# Side-chain swaps in a nanobody against carboxymuconolactone decarboxylase

Target, carboxymuconolactone decarboxylase: MEKDRYERGRSLLMDINANNAEKLVESLKDVAPDMHRYVFEFAYGDIYSRPGLDVKTRELATVAALTAMGHLPQLKSHIDAALNTGWTKEEIVEVIMQMAVYAGFPAALNALSAADEVFKRRQ

Starting nanobody (numbered sequentially, like the target): QVQLQESGGGLVQAGGSLRLSCAASGNTNNIFRMGWYRQAPGKEREFVAGIGFRRTDYADSVKGRFTISRDNAKNTVYLQMNSLKPEDTAVYYCAALNYSGDVLYWGQGTQVTVSS

Computed backbone of the complex, before any changes:
């Protein structure tokens, strides 16, 4: 029997970023207890689970997008996931630096600072 | 399509060790987990160990004795089998799975025989 989209997305996220999956649920349990469900179902169960692109590559694209948009808390979470799926620290830095071309130096510099926090925490 | 190639099986005395390898080739975009199953004569194929990018799972009968690991760069999974028992005798199959839990691809199997 095929797992439903909630369980598929939860399983994927637990595999690549369990601590952040747990934090998402806990942090919203009082204010929006169902919100994590849409993240598990749509982002991970529906989009990330599509076979047209592998999860490792999707994580690097996500790091690029979040760098450009300046969503630093989510960027830190996805840098963790990028490392967990096999990107090196050096490769992640290269992608963040590349975003200065498109989103400017303030976005890239903020993102480099966020990446450094993640790298130091994982030492 | 994906091809799974096992290696490392053989004959070993009880208490000994073996290391199985499984290399995946082809288009692996929809493979998120890999694992090992085994089938002893006259029995159903049973789960042994599985690994995603980070999470591992083991059958209770092998916990503490077997270790699954993965080389993310090579799409290769390994099963280190220590403290082998005659009851571990089986054909060991590599499997590739999606996150829905379906086995998408099976290897051909490799025989592990543990003699007393």
């Amino acid at each position: 029997m095929e797992k439903d989209r909630y369980e598929r997305g939860r399983s994927l996220l637990m595999d690549i970023n369990a601590n952040n999956a747990e934090k998402l649920v806990e942090s919203l349990k009082d204010v929006a207890p169902d919100m994590h469900r849409y993240v598990f179902e749509f982002a991970y169960g529906d989009i990330y689970s599509r076979p047209g692109l592998d999860v490792k590559t999707r994580e690097l694209a996500t790091v690029a997008a979040l760098t450009a948009m300046g969503h630093l808390p989510q960027l830190k979470s996805h840098i963790d996931a990028a490392l967990n799926t096999g990107w090196t620290k050096e490769e992640i830095v290269e992608v963040i630096m590349q975003m200065a071309v498109y989103a400017g130096f303030p976005a890239a510099l903020n993102a480099l600072s966020a990446a450094d926090e993640v790298f130091k925490r994982r030492q | 399509q994906v091809q799974l190639q096992e290696s490392g099986g053989g004959l070993v005395q009880a208490g000994g060790s073996l290391r199985l390898s499984c290399a995946a080739s082809g288009n692996t975009n929809n493979i998120f987990r890999m694992g090992w199953y085994r089938q002893a004569p006259g029995k159903e194929r049973e789960f042994v160990a599985g690994i995603g990018f980070r999470r591992t799972d083991y059958a209770d009968s092998v916990k503490g004795r077997f270790t699954i690991s993965r080389d993310n760069a090579k799409n290769t999974v390994y099963l280190q089998m220590n403290s082998l028992k005659p009851e571990d005798t089986a054909v060991y199959y590599c499997a590739a799975l999606n996150y829905s839990g379906d086995v998408l691809y099976w290897g051909q199997g490799t025989q592990v025989t543990v003699s007393s």

Every structure and outcome here reflects a computed view of the interface, and none was measured in a laboratory.

1. R55W+Y99L was expected to reduce affinity relative to the starting nanobody, which remained the template, the design on which new swaps were made. In CDR2, Arg55 had lain against the target's Met14 and Asp15 and hydrogen-bonded to Asp15 through its backbone. In CDR3, Tyr99 had covered target Ser11, Leu12 and Asp15, also bonding to that aspartate. The variant could not be placed reliably, but leucine cannot replace the tyrosine's polar group, and tryptophan removes a positive charge beside an acidic residue.

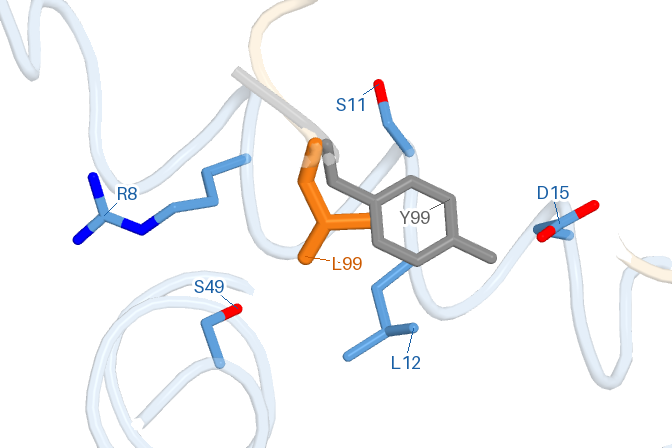
Y99L near target Arg8, Ser11, Leu12, Asp15 and Ser49, with the old side chain gray, the new one orange and target residues blue. In every panel, a dashed line is a polar contact in that particular model; the description keeps to bonds found in a majority of the models.

2. With N29D+F53G, the modelled interaction got weaker. Asn29 in CDR1 had touched target Leu53, while Phe53 in CDR2 had rested on target Asp15, Ile16, Val55 and Thr85 and made a backbone hydrogen bond to Asp15. No dependable binding geometry emerged. Glycine strips away the whole ring and loosens the backbone, a plausible cost, though the added charge at 29 may also have mattered.

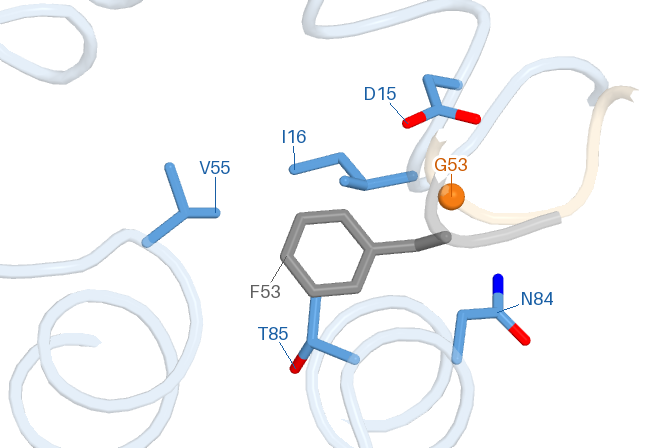
F53G, laid onto the earlier design's pose, with target Asp15, Ile16, Val55 and Thr85.

3. N29Y+R54H scored below the template. Binder Arg54 had bonded through its backbone to target Asp15 and leaned on Asn84. Both swaps introduced rigid rings, one there and one beside target Leu53, but the variant's position was too uncertain to show which fitted poorly.

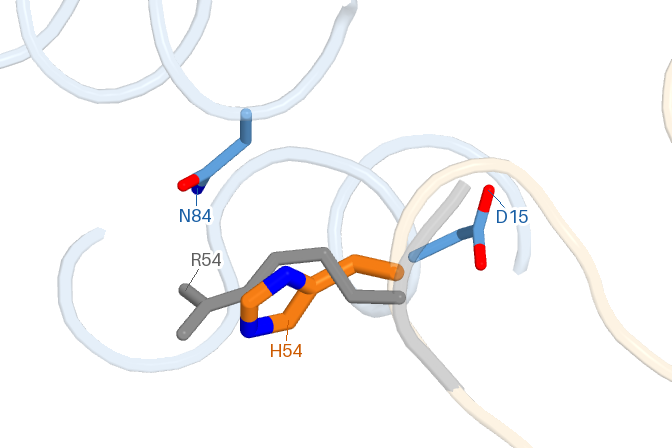
R54H beside target Asp15 and Asn84.

4. N29L left the predicted affinity about the same and was not carried forward. Leucine lacked the asparagine's contact with target Leu53 and found no steady replacement, while binder Ser100 came to touch target Lys3. The original contact at 29 therefore seemed to contribute little in this template.

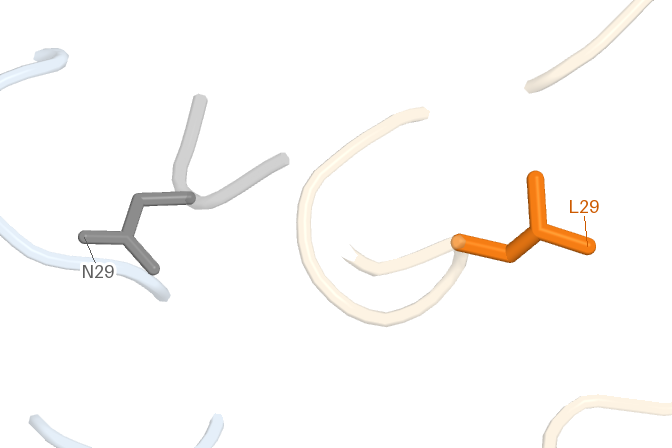
N29L, with the old binder laid onto the new pose and no target residue close enough to be drawn.

5. R54T was predicted to stabilize the complex and became the template. Threonine retained the backbone hydrogen bond to target Asp15 and the contact with Asn84. It also settled against Asp15 and added hydrogen bonds to both its side chain and its backbone. A short side chain holds its hydroxyl close to the loop, which probably suited this nearby aspartate better than arginine's distant charge.

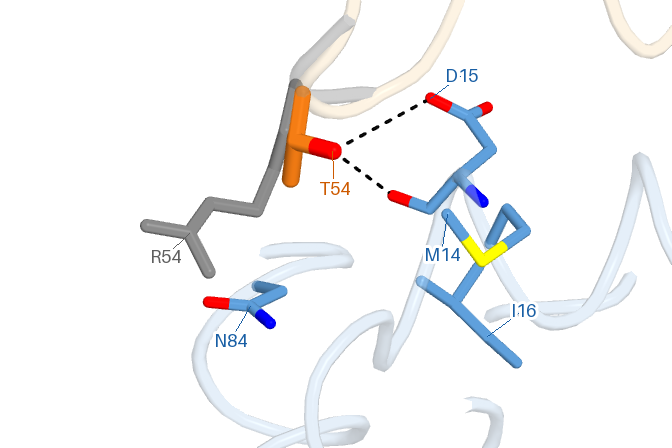
R54T among target Met14, Asp15, Ile16 and Asn84.

6. F53S+T54R scored far below the new template, and no convincing complex was found. Restoring arginine gave up the hydroxyl that had just arrived beside target Asp15, while serine was too small to cover Ile16, Val55 and Thr85 as the phenyl ring had. Both losses probably counted.

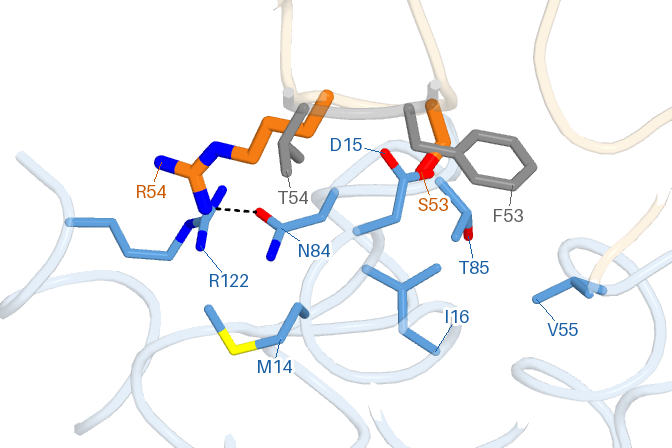
F53S+T54R with target Asp15, Ile16, Val55, Asn84 and Thr85.

7. F32L+F53L was expected to reduce affinity sharply. Phe32 in CDR1 had sat against target Ser49 and Val55, so both binder rings had shared Val55. Leucine keeps the hydrophobic character but has neither the reach nor the flat face of phenylalanine. The variant had no trustworthy placement, suggesting that greasiness alone was insufficient at one or both sites.

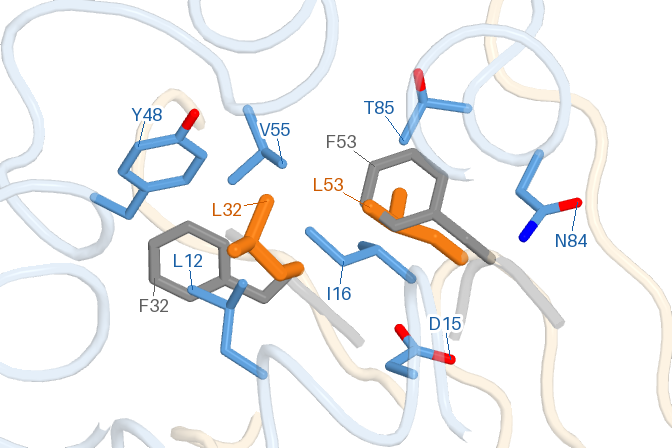
F32L+F53L with target Leu12, Asp15, Ile16, Tyr48, Val55 and Thr85.

8. The modelled interaction became much weaker with F53S+T54H, whose contacts could not be resolved. Serine again removed the ring over target Ile16 and Val55. Histidine can form hydrogen bonds, but its bulkier shape would be unlikely to reproduce threonine's close fit to target Asp15.

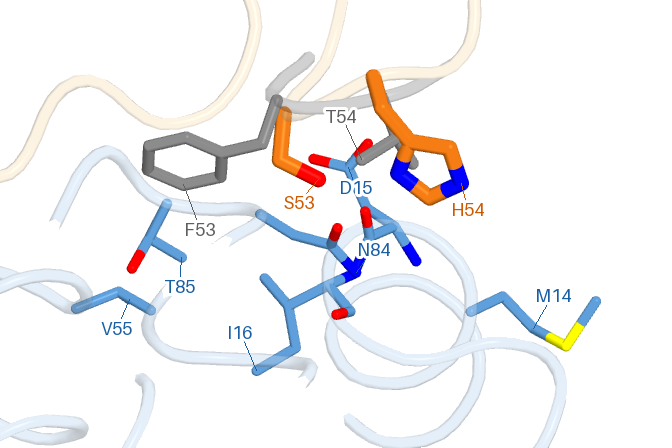
F53S+T54H, laid onto the earlier design's pose, with target Asp15, Ile16, Val55 and Asn84.

9. G52K+F53N was predicted to destabilize the complex severely. Gly52 in CDR2 had only grazed target Asp15. A lysine there might have paired with the acid, but could equally have crowded the loop, and asparagine offered a small polar amide to the surface that Phe53 had covered. With no reliable structure, these effects could not be separated.

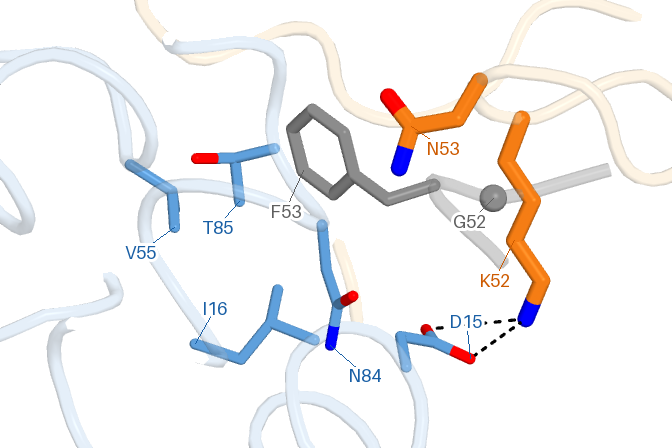
G52K+F53N near target Asp15, Ile16, Val55 and Thr85.

10. F53R alone scored far below the template and left the nanobody without a well-defined binding position. Here the loss could be assigned to position 53. Arginine is large, and its charge complements target Asp15, yet it did not substitute for the ring. The likely reason is that target Ile16, Val55 and Thr85 form a largely nonpolar patch, a costly place to bury a charge.

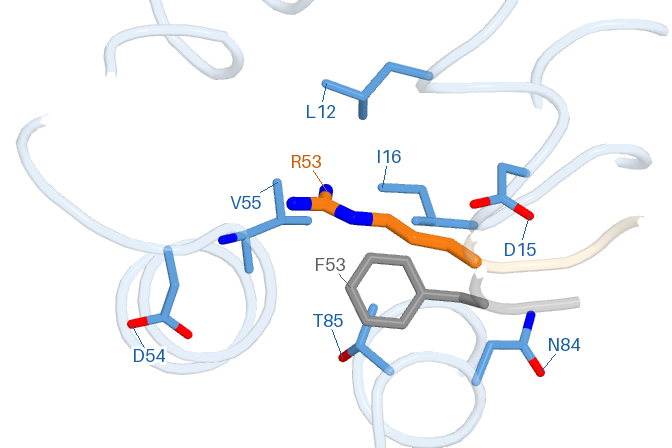
F53R, laid onto the earlier design's pose, with target Asp15, Ile16, Val55 and Thr85.

11. For N29L+Y99F, a large drop in affinity was predicted, and the binding geometry was uncertain. Phenylalanine kept the ring that had faced target Ser11 and Leu12 but lacked the hydroxyl to bond with Asp15. Since N29L had been neutral in the starting design, suspicion fell on that missing hydroxyl, although Y99F was not tested alone.

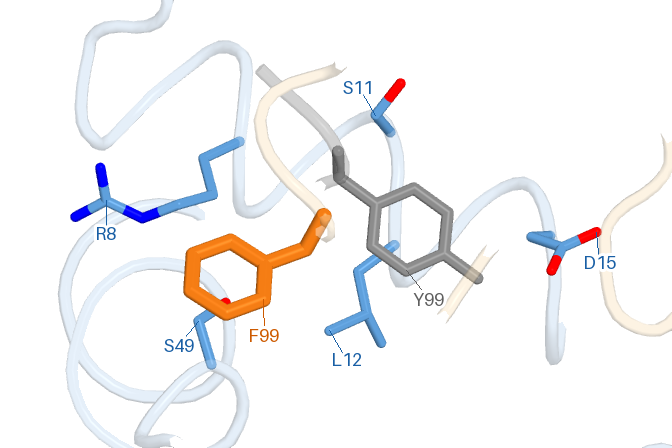
Y99F with target Arg8, Ser11, Leu12, Asp15 and Ser49.

12. F32Y+Y99H was expected to enhance affinity, and both swaps entered the template. The two positions roughly traded partners. Tyr32 left target Ser49 and Val55 to lie against Leu12 and Asp15, hydrogen-bonding to the latter, while His99 gave up Ser11 and Asp15 and rested on Leu12 and Ser49. Binder Thr54 packed less against Asp15, but framework Asn72 gained a hydrogen bond to the backbone of target Asn84 and a contact with Thr85. Position 99 could apparently spare its bond to the aspartate once another residue supplied one.

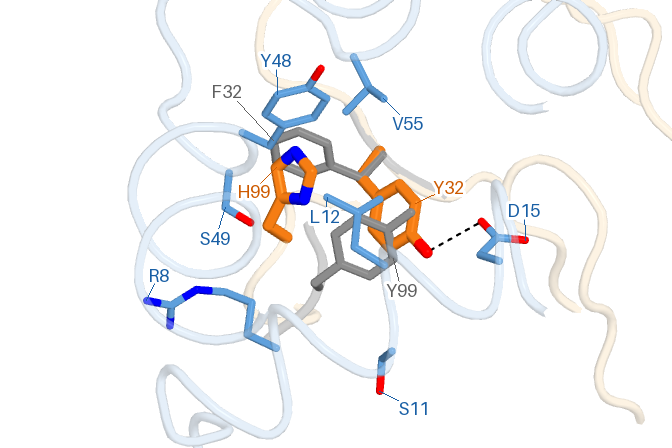
F32Y+Y99H, with the old binder laid onto the new pose, among target Ser11, Leu12, Asp15, Ser49 and Val55.

13. N30F+F53E made the modelled interaction far weaker and yielded no credible placement. Asn30 in CDR1 had touched target Pro51, which a phenyl ring could in principle also do. Glutamate at 53 looked the greater liability, since it put a negative charge on the nonpolar patch and near target Asp15, but the pairing left that unproven.

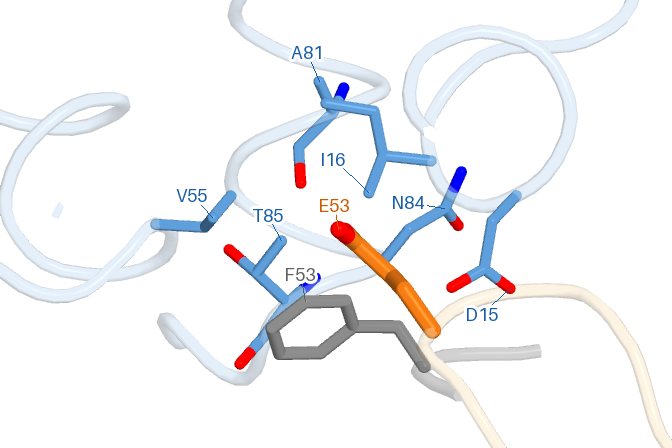
F53E, laid onto the earlier design's pose, with target Asp15, Ile16, Val55 and Thr85.

14. N30Q+F53Y scored below the template. Gln30 still touched target Pro51. Tyr53 kept the backbone bond to target Asp15 and the contacts with Ile16, Val55 and Thr85, though it no longer packed against Asp15 and its hydroxyl found no partner. These small differences did not clearly explain the decline or identify the swap responsible.

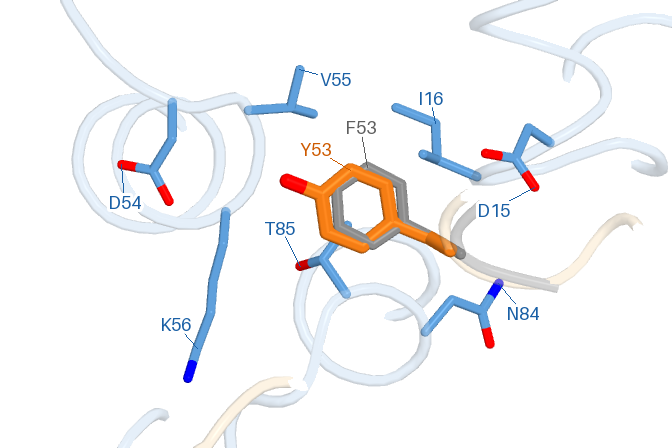
F53Y with target Asp15, Ile16, Val55, Lys56 and Thr85.

15. T56P+S100N was predicted to stabilize the complex, giving a new template. In CDR3, Ser100 had made no lasting contact, whereas the longer Asn100 hydrogen-bonded to target Arg8, a natural partner for an amide oxygen. Position 56 in CDR2 had no steady target contact before or after, but neighbouring binder Arg55 gained a bond to the backbone of target Met14. Proline may have helped by stiffening the loop, though the credit could not be divided.

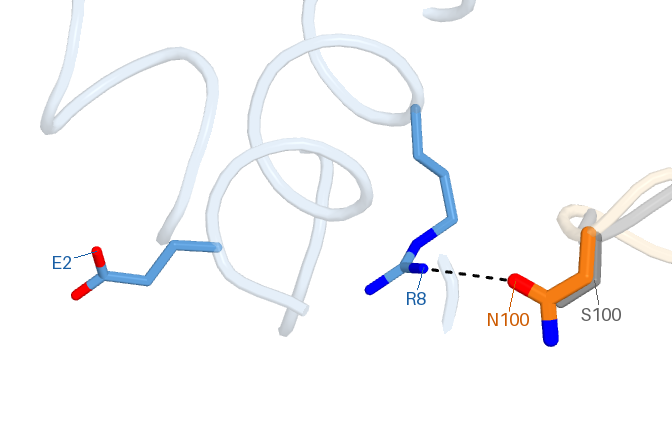
S100N near target Glu2 and Arg8.

16. N29H+Y32R was expected to reduce affinity greatly. By now Asn29 lay against target Gly52 and Leu53 and bonded to the Gly52 backbone, and histidine exchanged all this for a contact with target Asp54. Arg32 still reached target Leu12 but, despite its charge, lost the tyrosine's bond and contact with Asp15. Binder Phe53 packed on Asp15 again, yet three other links went: binder Asn30 to Pro51, binder Arg55 to the Met14 backbone, and binder His99 to Leu12. The disturbance seemed to spread across all three loops.

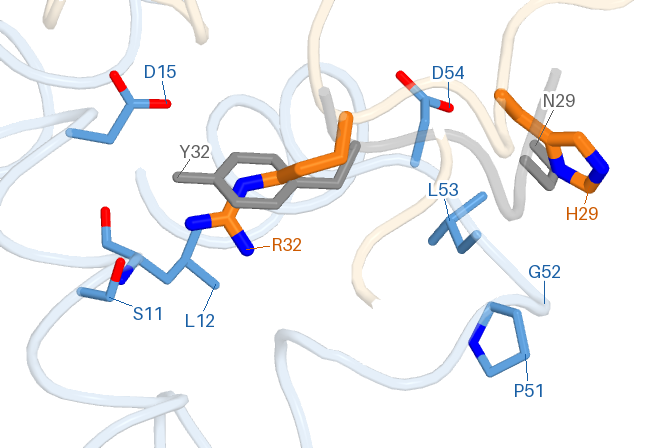
N29H+Y32R with target Leu12, Asp15, Pro51, Gly52, Leu53 and Asp54.

17. With F53Q+H99M, the modelled interaction weakened markedly. Gln53 kept the backbone bond to target Asp15 and touched Asp15, Ile16 and Thr85, but lost Val55. Met99 picked up Val55 and retained target Leu12 and Ser49, while dropping the contact that His99 had by then made with Arg8. Binder Thr54 regained packing on Asp15, but binder Asn29 lost its hold on target Gly52 and Leu53. Two flexible chains may have braced the interface less well than the rings they replaced.

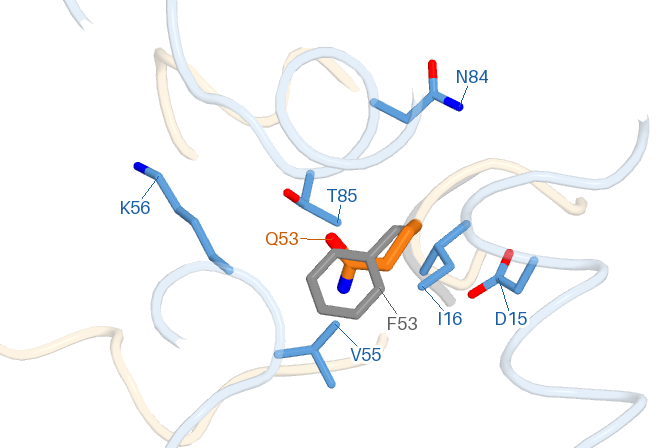
F53Q with target Asp15, Ile16, Val55, Lys56 and Thr85.

18. F53Y+H99T scored above the template and replaced it. Tyr53 preserved the phenylalanine's contacts and extended to target Lys56, hydrogen-bonding to its backbone. Thr99 let go of target Leu12, stayed against Arg8 and Ser49, and added a hydrogen bond to Ser49. Binder Asn29 gained a backbone-to-backbone bond with target Asp54, while binder Thr54 lost touch with Asn84. The Lys56 bond had been absent in variant 14, so tyrosine's value may have depended on the surrounding residues, and H99T may account for some or all of the gain.

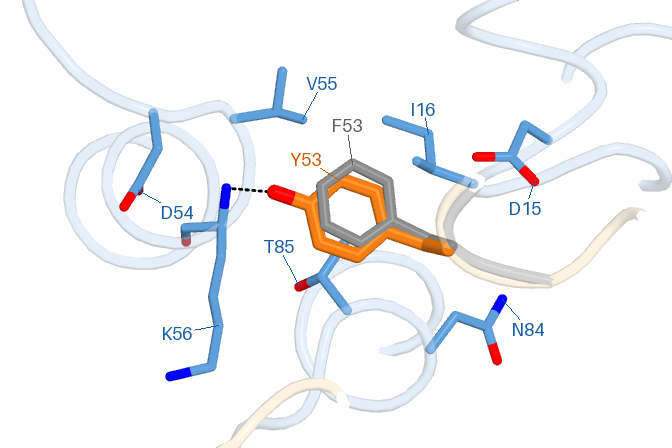
F53Y beside target Asp15, Ile16, Val55, Lys56 and Thr85.

19. N30L+Y53S was predicted to destabilize the complex strongly, and no firm binding arrangement remained. Leucine replaced the asparagine next to target Pro51, with unknown effect. Serine kept a hydroxyl at 53, but without the ring it could hardly cover target Ile16 and Val55 or reach the Lys56 backbone.

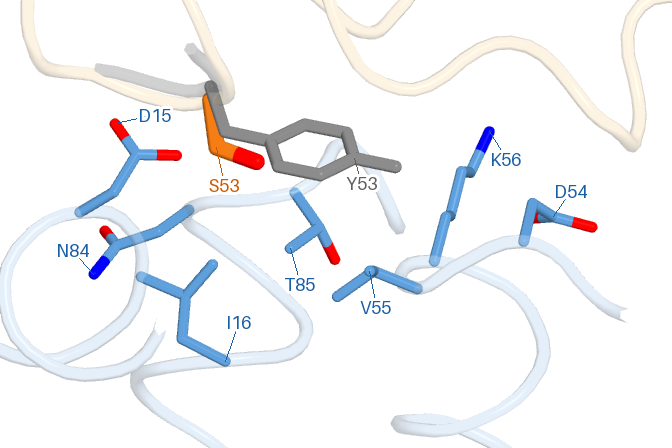
Y53S with target Asp15, Ile16, Val55, Lys56 and Thr85.

Variant 18 was the best design overall. It differed from the start by F32Y+F53Y+R54T+T56P+Y99T+S100N, scored far above it, and had a confidently predicted interface.

Final nanobody: QVQLQESGGGLVQAGGSLRLSCAASGNTNNIYRMGWYRQAPGKEREFVAGIGYTRPDYADSVKGRFTISRDNAKNTVYLQMNSLKPEDTAVYYCAALNTNGDVLYWGQGTQVTVSS

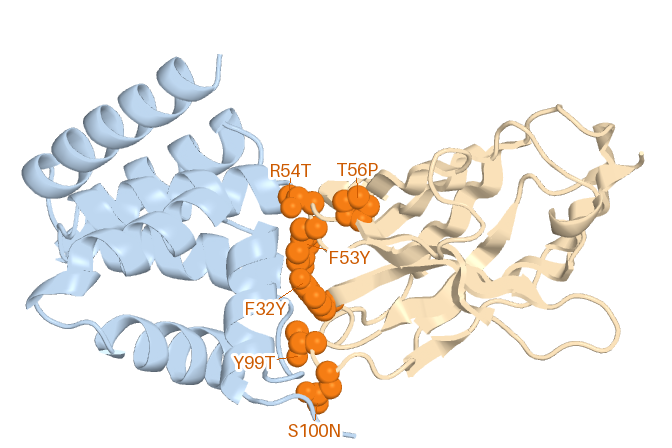
The final complex, with the target pale blue, the binder pale orange and the side chains that differ from the start as orange spheres.

The predictions favored a binder that surrounded target Asp15 with hydrogen bonds, from the backbone at binder positions 53 to 55 and from the side chains of Thr54 and Tyr32. Threonine at 54 was the only gain traced to a single swap. Beside it, binder position 53 appeared to need an aromatic ring over target Ile16, Val55 and Thr85, with tyrosine able to add a bond to the Lys56 backbone in the right setting.

Around this core, the favored side chains were compact and polar. Binder Thr99 bonded to target Ser49 and Asn100 to target Arg8, while binder Asn29 and Asn30 lined the target loop from Pro51 to Asp54. Framework Asn72 met target Asn84 and Thr85, and binder Pro56 was at least compatible with the fit.

The predictions argued most consistently against small, aliphatic or charged replacements for the ring at 53, and against flexible polar ones, although most were tried alongside another swap. They also discouraged removing a hydroxyl from target Asp15 without supplying another. A positive charge was no dependable substitute: at both 32 and 54, the favored designs met that aspartate with a well-placed neutral hydroxyl instead of arginine.